Biochemist: The target is the quinol monooxygenase YgiN from Synergistales: MIIVSASFTAKPGMRDAIAEISRKAVELTRQEKGNISYTLFKSSDDDVTMMYFEEWESLDDLRAHLKTDHIREAREARKDMLEGTVRVRVFESKEVEL

The starting antibody Fv, numbered sequentially along each chain: VH: QVQLQESGPGLVKPSETLSLTCTVSGFTSNGFFDHWVRQAPGKGLEWLGVIYGKFYTAYNTPFTSRLTISVDTSKNQFSLKLSSVTAADTAVYYCARDNPDGDPHWGQGTLVTVSS VL: EIVLTQSPDFQSVTPKEKVTITCRASQSVYKNLHWYQQKPDQSPKLLIKHASTLHSGIPSRFSGSGSGTDFTLTINSLEAEDAATYYCQQTDNAPRTFGQGTKLEIK

Backbone model:
Amino acid sequence: MIIVSASFTAKPGMRDAIAEISRKAVELTRQEKGNISYTLFKSSDDDVTMMYFEEWESLDDLRAHLKTDHIREAREARKDMLEGTVRVRVFESKEVEL
Amino acid sequence: QVQLQESGPGLVKPSETLSLTCTVSGFTSNGFFDHWVRQAPGKGLEWLGVIYGKFYTAYNTPFTSRLTISVDTSKNQFSLKLSSVTAADTAVYYCARDNPDGDPHWGQGTLVTVSS
Amino acid sequence: EIVLTQSPDFQSVTPKEKVTITCRASQSVYKNLHWYQQKPDQSPKLLIKHASTLHSGIPSRFSGSGSGTDFTLTINSLEAEDAATYYCQQTDNAPRTFGQGTKLEIK
């Protein structure tokens, strides 16, 4: 299983707009082959910090996701709303029971 | 220099649709938030809604069933339609444009009177 | 919806006095609070953005402070031209609400 954490900083006042313009891309991503989950989070600690948390069956499924029109369009829509760059971390993982 | 100008009928009959257009001249470099704000005579400012290109719209809660904001990028215009108007919709209507960095430009406002 | 409550609603002031206007939000808007000036028959004019940043071309006698729920606009030495209605606005969350306004008049 592949886990993705994509964290970024919104310009002040832009988190709500980023969340709304991302809704369609989130819905379409959840329909893609190999997507287990795809969620955009806002930090409760400030007004600027956001993160995508993603679960994929394979790295190939994630690579196919990155080439979709809905991801390209979402990146274009938000490009002027961010401070700095998106920090993407990708992990190969196995879920464990507690 | 960016300039905004509202246009449309100054008089609208009750129950009809109020329709305004904001024409933008001058250039800004990136994506825009296009807003409508109104002010009833002797009252405060009331935010109506926003459109951000084809990606995002939001309306103030009382207007969600009556208000449509649209954009025509080829004409550098955005529009307001408010259906089923009453005398309570009599106001000065302002258009405004800002960007994610928060540098707003306002139109001069246009008075729309709802009267039979 | 985030409600912004200004105080006072109205104030009659003498030139060169210090004027303080407050804005209280019903929930935290962090620093996403802005101040506008509006004179009769004119569109609103941005004075202060993001609680404390003076907008370009605005005189330095205007200042803003606060974060979270409590915000203040200060005019340190009032001039006759500052007679206007002042509004706070939040942009933290849609709808982007305004305060009810504070009218300043000159004696």

Structural biologist: All structures and binding changes here are computed predictions, not measurements.

Biochemist: What does heavy Gly31→Tyr/Phe55→Val do? Gly31 grazes target Asp80, and Phe55 rests against target Ile21 and Ala77.

Structural biologist: Computed binding goes down sharply. The mutant has no reliable pose, so contacts cannot tell us which mutation is responsible.

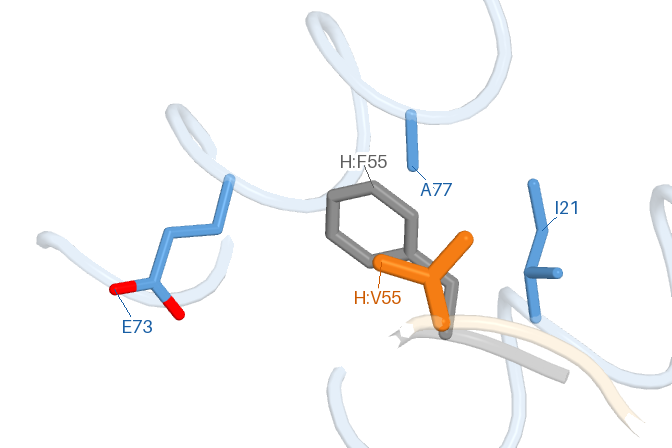
Heavy Phe55→Val near target Ile21, Glu73 and Ala77, with the old side chain gray, the new one orange and the target blue. Here and below, any dashes link polar atoms that lie close in one sampled model; the description keeps to bonds found in a majority of the models.

Biochemist: And heavy Phe55→Tyr/Tyr56→Phe? Beside that same Phe55, Tyr56 lies against target Ala17, Glu20 and Ile21.

Structural biologist: This is predicted to boost binding greatly and becomes the incumbent. Heavy Phe56 keeps all three contacts, heavy Tyr55 touches only target Ala77, and light Asp92 gains a salt bridge to target Arg15. Position 56 may prefer a ring with no hydroxyl to bury against this partly nonpolar helix, though neither mutation is isolated.

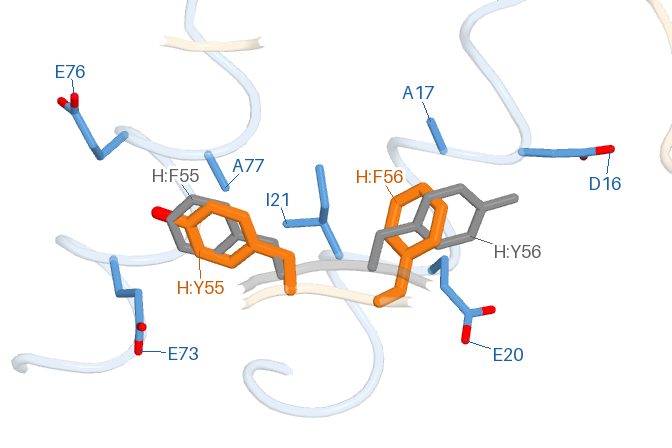
Heavy Phe55→Tyr/Tyr56→Phe with target Ala17, Glu20, Ile21 and Ala77.

Biochemist: What about heavy Phe56→Trp with light Asp92→Gln? That changes the ring on the helix and the partner of target Arg15, which also sits near target Asp47.

Structural biologist: The pair is predicted to diminish binding severely, and no dependable pose emerges. Tryptophan may be too bulky, or the salt bridge may be missed.

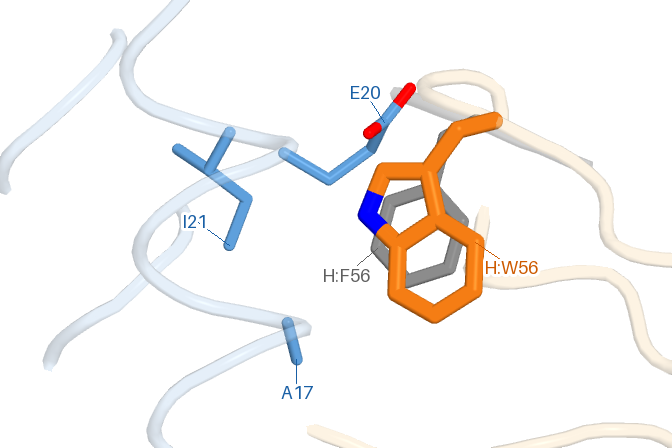
Heavy Phe56→Trp, overlaid on the incumbent's pose, with target Ala17, Glu20 and Ile21.

Biochemist: Next is heavy Gly31→Thr/Gly102→Leu with light Asn93→Lys/Ala94→Val. Asn93 brushes target Asp16, and the others have no consistent contact.

Structural biologist: Computed binding goes up, and all four carry forward. Heavy Thr31 touches and hydrogen-bonds to target Asp80, and the light Val94 backbone bonds to target Asp16. Light Lys93 still only brushes that aspartate, and heavy Leu102 has no stable partner. The bridge to target Arg15 disappears, as does heavy Phe33's contact with target Ala17. The new hydrogen bonds plausibly outweigh those losses, since a hydroxyl suits a carboxylate.

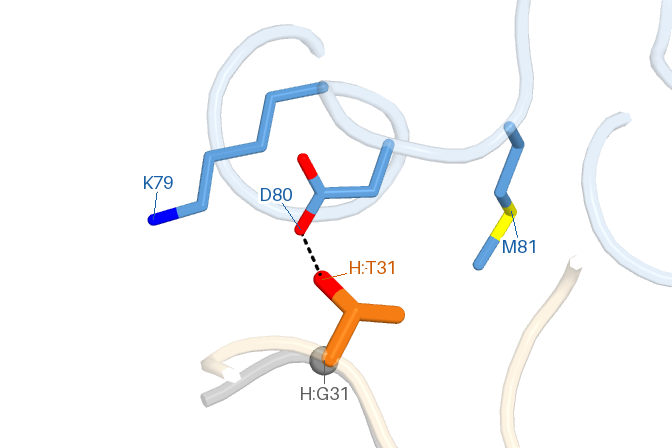
Heavy Gly31→Thr beside target Lys79, Asp80 and Met81.

Biochemist: How does heavy Tyr52→Ile with light Tyr30→His fare? Tyr52 contacts target Ile21, Ala77 and Met81 and hydrogen-bonds to the Ala77 backbone. Tyr30 covers target Asp46 and Asp47.

Structural biologist: Computed binding goes far down. Heavy Ile52 and Tyr55 both lose target Ala77, and light His30 reaches only target Asp47. Light Lys93 and Val94 add contacts, apparently without compensating. Isoleucine cannot supply tyrosine's hydrogen bond, which probably contributes.

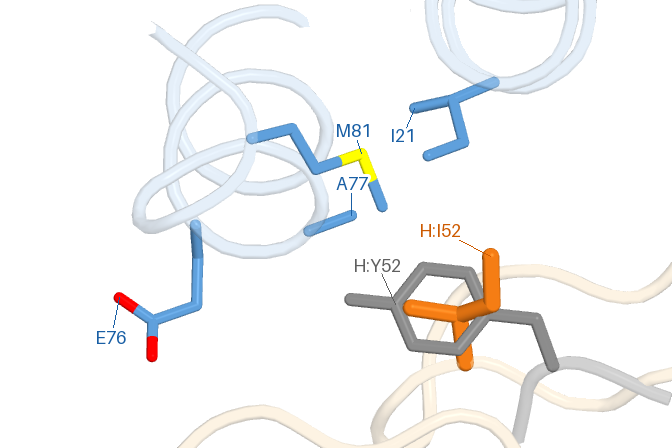
Heavy Tyr52→Ile among target Ile21, Ala77 and Met81.

Biochemist: Take heavy Thr31→Met/Phe56→Trp. Thr31 holds target Asp80, while Phe56 meets target Ala17, Glu20 and Ile21.

Structural biologist: That is predicted to diminish binding greatly, leaving the pose uncertain. Both Trp56 mutants behave this way, which suggests crowding, although methionine also gives up threonine's hydroxyl.

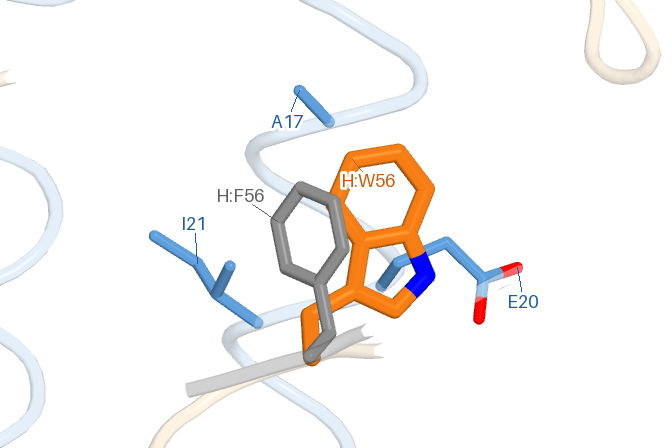
Heavy Phe56→Trp beside target Ala17, Glu20 and Ile21.

Biochemist: What of heavy Tyr55→Phe/Phe56→Tyr with light Tyr30→Lys/His50→Phe? The heavy pair rests on the target's helices, Tyr30 covers its two loop aspartates, and His50 skims target Pro12.

Structural biologist: Computed binding goes down steeply. Heavy Tyr56 retains only target Glu20, light Lys30 retains only target Asp47, and light Asn32 loses its bond to that aspartate. Light Phe50 settles on target Pro12, and heavy Phe55 and Lys54 reach target Glu73. The restored hydroxyl at heavy 56 may disfavor nonpolar packing, but four mutations blur the cause.

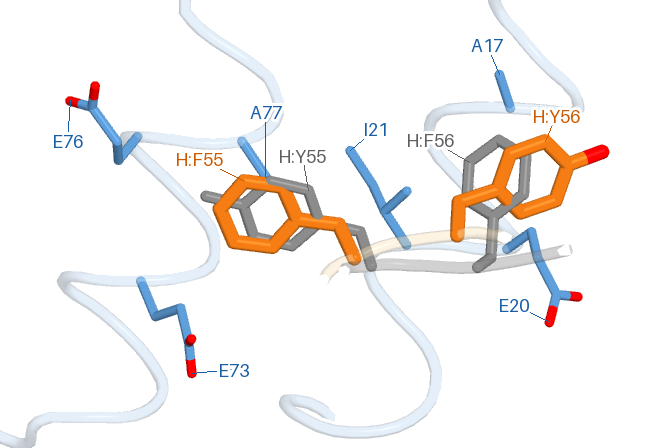
Heavy Tyr55→Phe/Phe56→Tyr with target Ala17, Glu20, Ile21, Glu73 and Ala77.

Biochemist: And heavy Pro100→Asn with light Val94→His? Pro100 nestles against target Met14, Asp80 and Met81, and the Val94 backbone bonds to target Asp16.

Structural biologist: This mutant is predicted to diminish binding. Light His94 hydrogen-bonds to target Asp16 and Glu20, and heavy Asn100 bonds to the target Asp80 backbone but leaves Met81. Heavy Asp101 loses its salt bridge to target Lys11, and light Asn32 its bond to target Gly13. Proline may provide both nonpolar surface and a rigid loop that positions its neighbor.

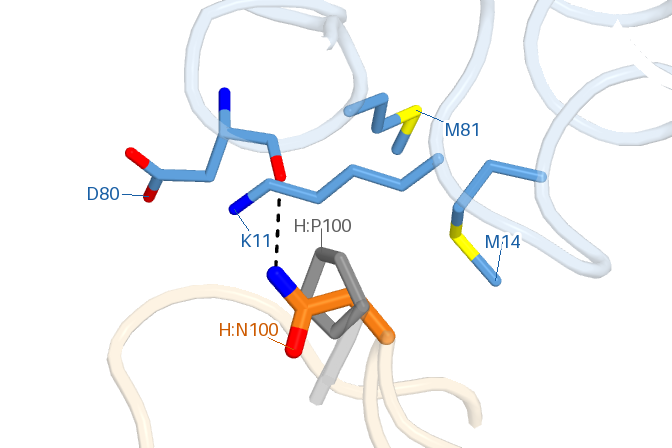
Heavy Pro100→Asn with target Lys11, Met14, Asp80 and Met81.

Biochemist: What happens with heavy Thr31→Gly/Tyr55→Phe? These residues touch target Asp80 and Ala77, respectively.

Structural biologist: Computed binding goes down. Heavy Phe55 still meets target Ala77, but heavy Gly31 hardly reaches target Asp80. The lost threonine hydrogen bond is the likelier cause, though the tyrosine hydroxyl could matter too.

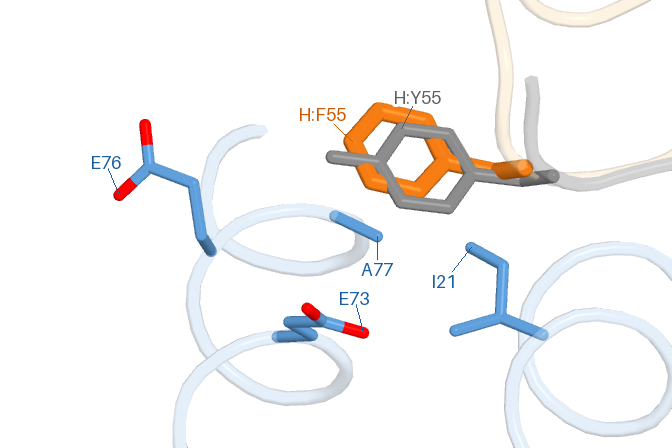
Heavy Tyr55→Phe near target Ile21, Glu73, Glu76 and Ala77.

Biochemist: Consider light Tyr30→Arg/Lys93→Glu. Tyr30 spans target Asp46 and Asp47, and Lys93 grazes target Asp16.

Structural biologist: Together they are predicted to diminish binding strongly. Light Arg30 forms a salt bridge to target Asp47, but leaves Asp46 and approaches the target's positive Arg15. Light Glu93 makes no lasting contact, and light Asn32 loses its bond to target Gly13. With histidine and lysine also covering less, this acidic loop seems to prefer a broad ring to a countercharge.

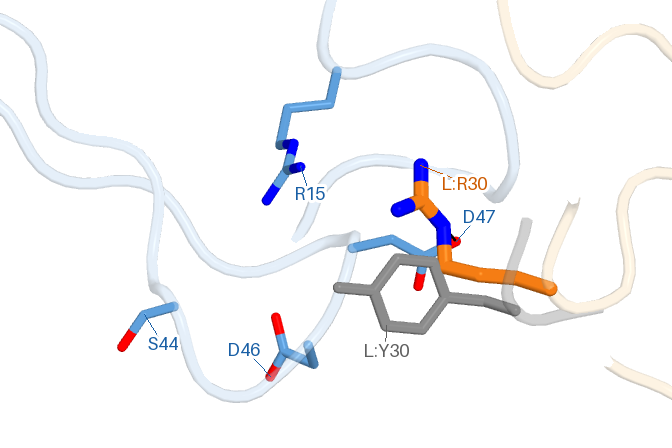
Light Tyr30→Arg near target Arg15, Ser44, Asp46 and Asp47.

Biochemist: How about heavy Ser29→Gly/Ala58→Lys? Neither old residue consistently touches the target.

Structural biologist: Computed binding goes up, making this the incumbent. Heavy Lys58 forms a salt bridge to target Glu20 despite nearby target Arg23, and heavy Lys54 gains one to target Glu73. Lysine's reach and charge probably help, although heavy Gly29, still without a partner, could influence loop shape.

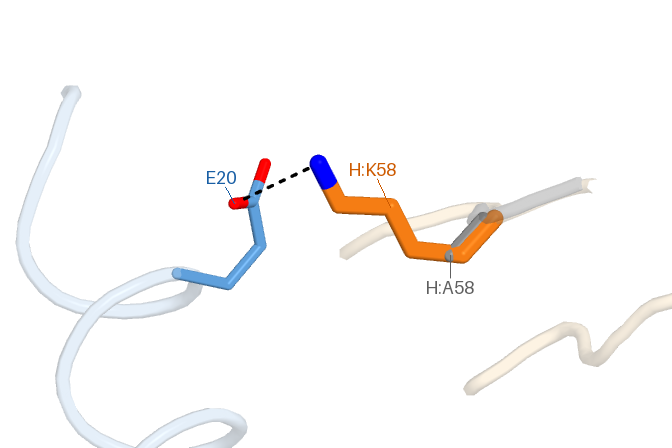
Heavy Ala58→Lys beside target Glu20.

Biochemist: And heavy Tyr52→Ile with light Tyr30→Ala? The first tyrosine sits among target Ile21, Ala77 and Met81, the second over target Asp46 and Asp47.

Structural biologist: Here computed binding goes down a long way. Heavy Ile52 keeps only target Met81, light Ala30 keeps only target Asp47, and heavy Lys54 loses its bridge. Removing both rings likely leaves two patches poorly filled.

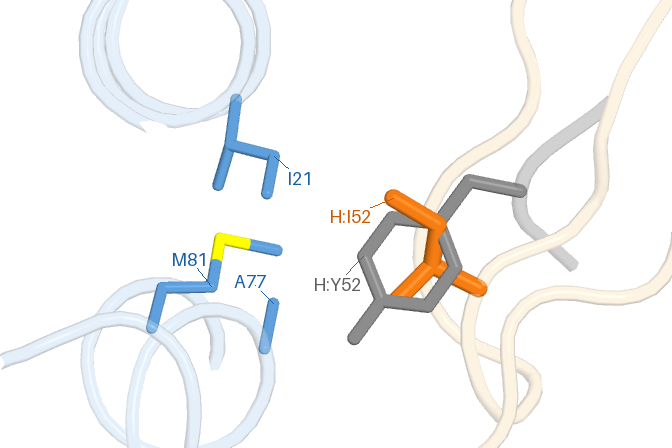
Heavy Tyr52→Ile with target Ile21, Ala77 and Met81.

Biochemist: What follows from heavy Tyr52→Leu/Asp101→Gly with light Asn32→Leu/Lys93→Gln? Tyr52 bonds to target Ala77, and Asp101 pairs with target Lys11. Asn32 touches target Pro12 and bonds to target Gly13 and Asp47, while Lys93 skims target Asp16.

Structural biologist: The combination is predicted to diminish binding heavily. Heavy Leu52 contacts target Ile21 and Met81, light Leu32 keeps asparagine's three neighbors, and light Gln93 leans on target Asp16. But leucine side chains cannot hydrogen-bond, and heavy Gly101 forfeits the salt bridge. Packing apparently cannot replace those polar links.

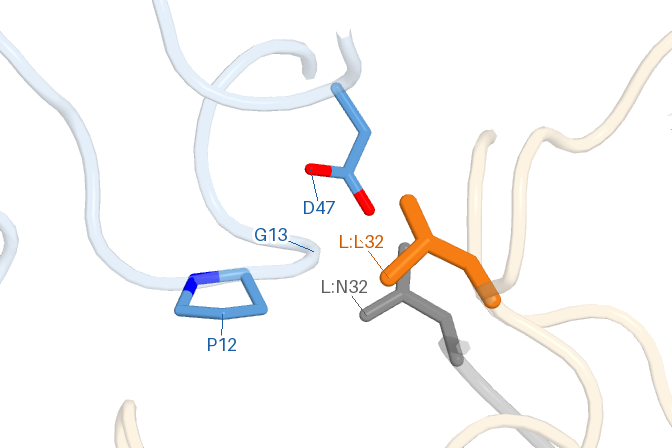
Light Asn32→Leu among target Pro12, Gly13 and Asp47.

Biochemist: What about heavy Phe33→Trp/Asp101→Gln? Phe33 lies against target Met14 and Met81, and Asp101 bridges to target Lys11.

Structural biologist: Computed binding goes down sharply. Heavy Trp33 trades target Met14 for Ala17, heavy Gln101 bonds to the target Asp80 backbone instead of pairing with the lysine, and heavy Thr31 releases target Asp80. The larger ring may displace its neighbors, and the missing charge may add to the cost.

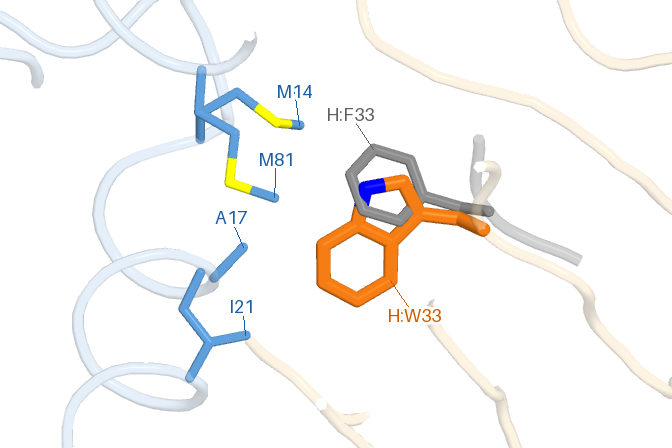
Heavy Phe33→Trp with target Met14, Ala17, Ile21 and Met81.

Biochemist: And heavy Asn30→His/Tyr52→Ile? Asn30 just reaches target Asp80, and Tyr52 touches target Ile21, Ala77 and Met81.

Structural biologist: This is predicted to diminish binding greatly. Heavy His30 only grazes target Lys79 and Asp80, while heavy Ile52 again loses target Ala77. Every replacement of that tyrosine removes its backbone hydrogen bond to the target, suggesting an anchor, though each comes with other mutations.

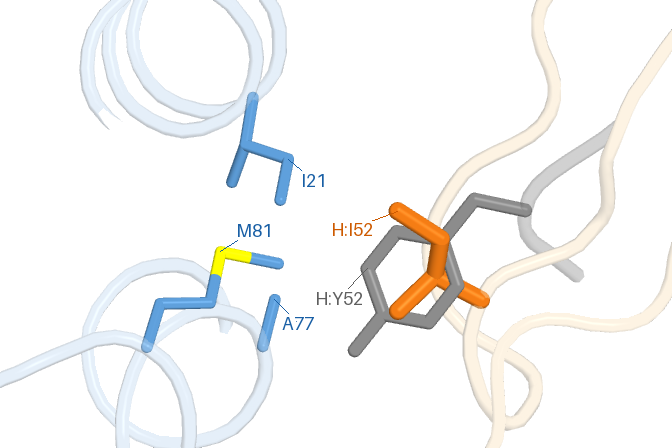
Heavy Tyr52→Ile beside target Ile21, Ala77 and Met81.

Biochemist: Which design comes out best?

Structural biologist: The incumbent, carrying heavy Ser29→Gly/Gly31→Thr/Phe55→Tyr/Tyr56→Phe/Ala58→Lys/Gly102→Leu and light Asn93→Lys/Ala94→Val. Its computed binding is far above the start's, and its interface is confidently modelled: VH: QVQLQESGPGLVKPSETLSLTCTVSGFTGNTFFDHWVRQAPGKGLEWLGVIYGKYFTKYNTPFTSRLTISVDTSKNQFSLKLSSVTAADTAVYYCARDNPDLDPHWGQGTLVTVSS VL: EIVLTQSPDFQSVTPKEKVTITCRASQSVYKNLHWYQQKPDQSPKLLIKHASTLHSGIPSRFSGSGSGTDFTLTINSLEAEDAATYYCQQTDKVPRTFGQGTKLEIK

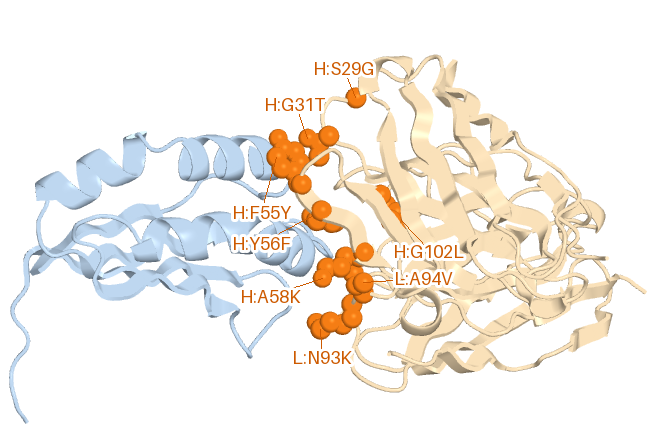
The final complex, with the target pale blue, the binder pale orange and side chains that differ from the start as orange spheres.

Biochemist: So what does this target want from a binder?

Structural biologist: The predictions favor a core of heavy Phe33, Tyr52, Tyr55, Phe56 and Pro100 over the target's nonpolar Met14, Ala17, Ile21, Ala77 and Met81, with heavy Tyr52 also bonding to the target backbone. Around it they favor matched polar partners: heavy Thr31 for target Asp80, heavy Asp101 for target Lys11, and heavy Lys54 and Lys58 for target Glu73 and Glu20. The target's loops suit a broad ring at light Tyr30 and a hydrogen-bonding amide at light Asn32. Although the mutations always come in groups, the predictions argue against tryptophan at heavy 33 or 56, aliphatic residues at heavy 52, small or positive residues at light 30, and trading the polar links for packing alone.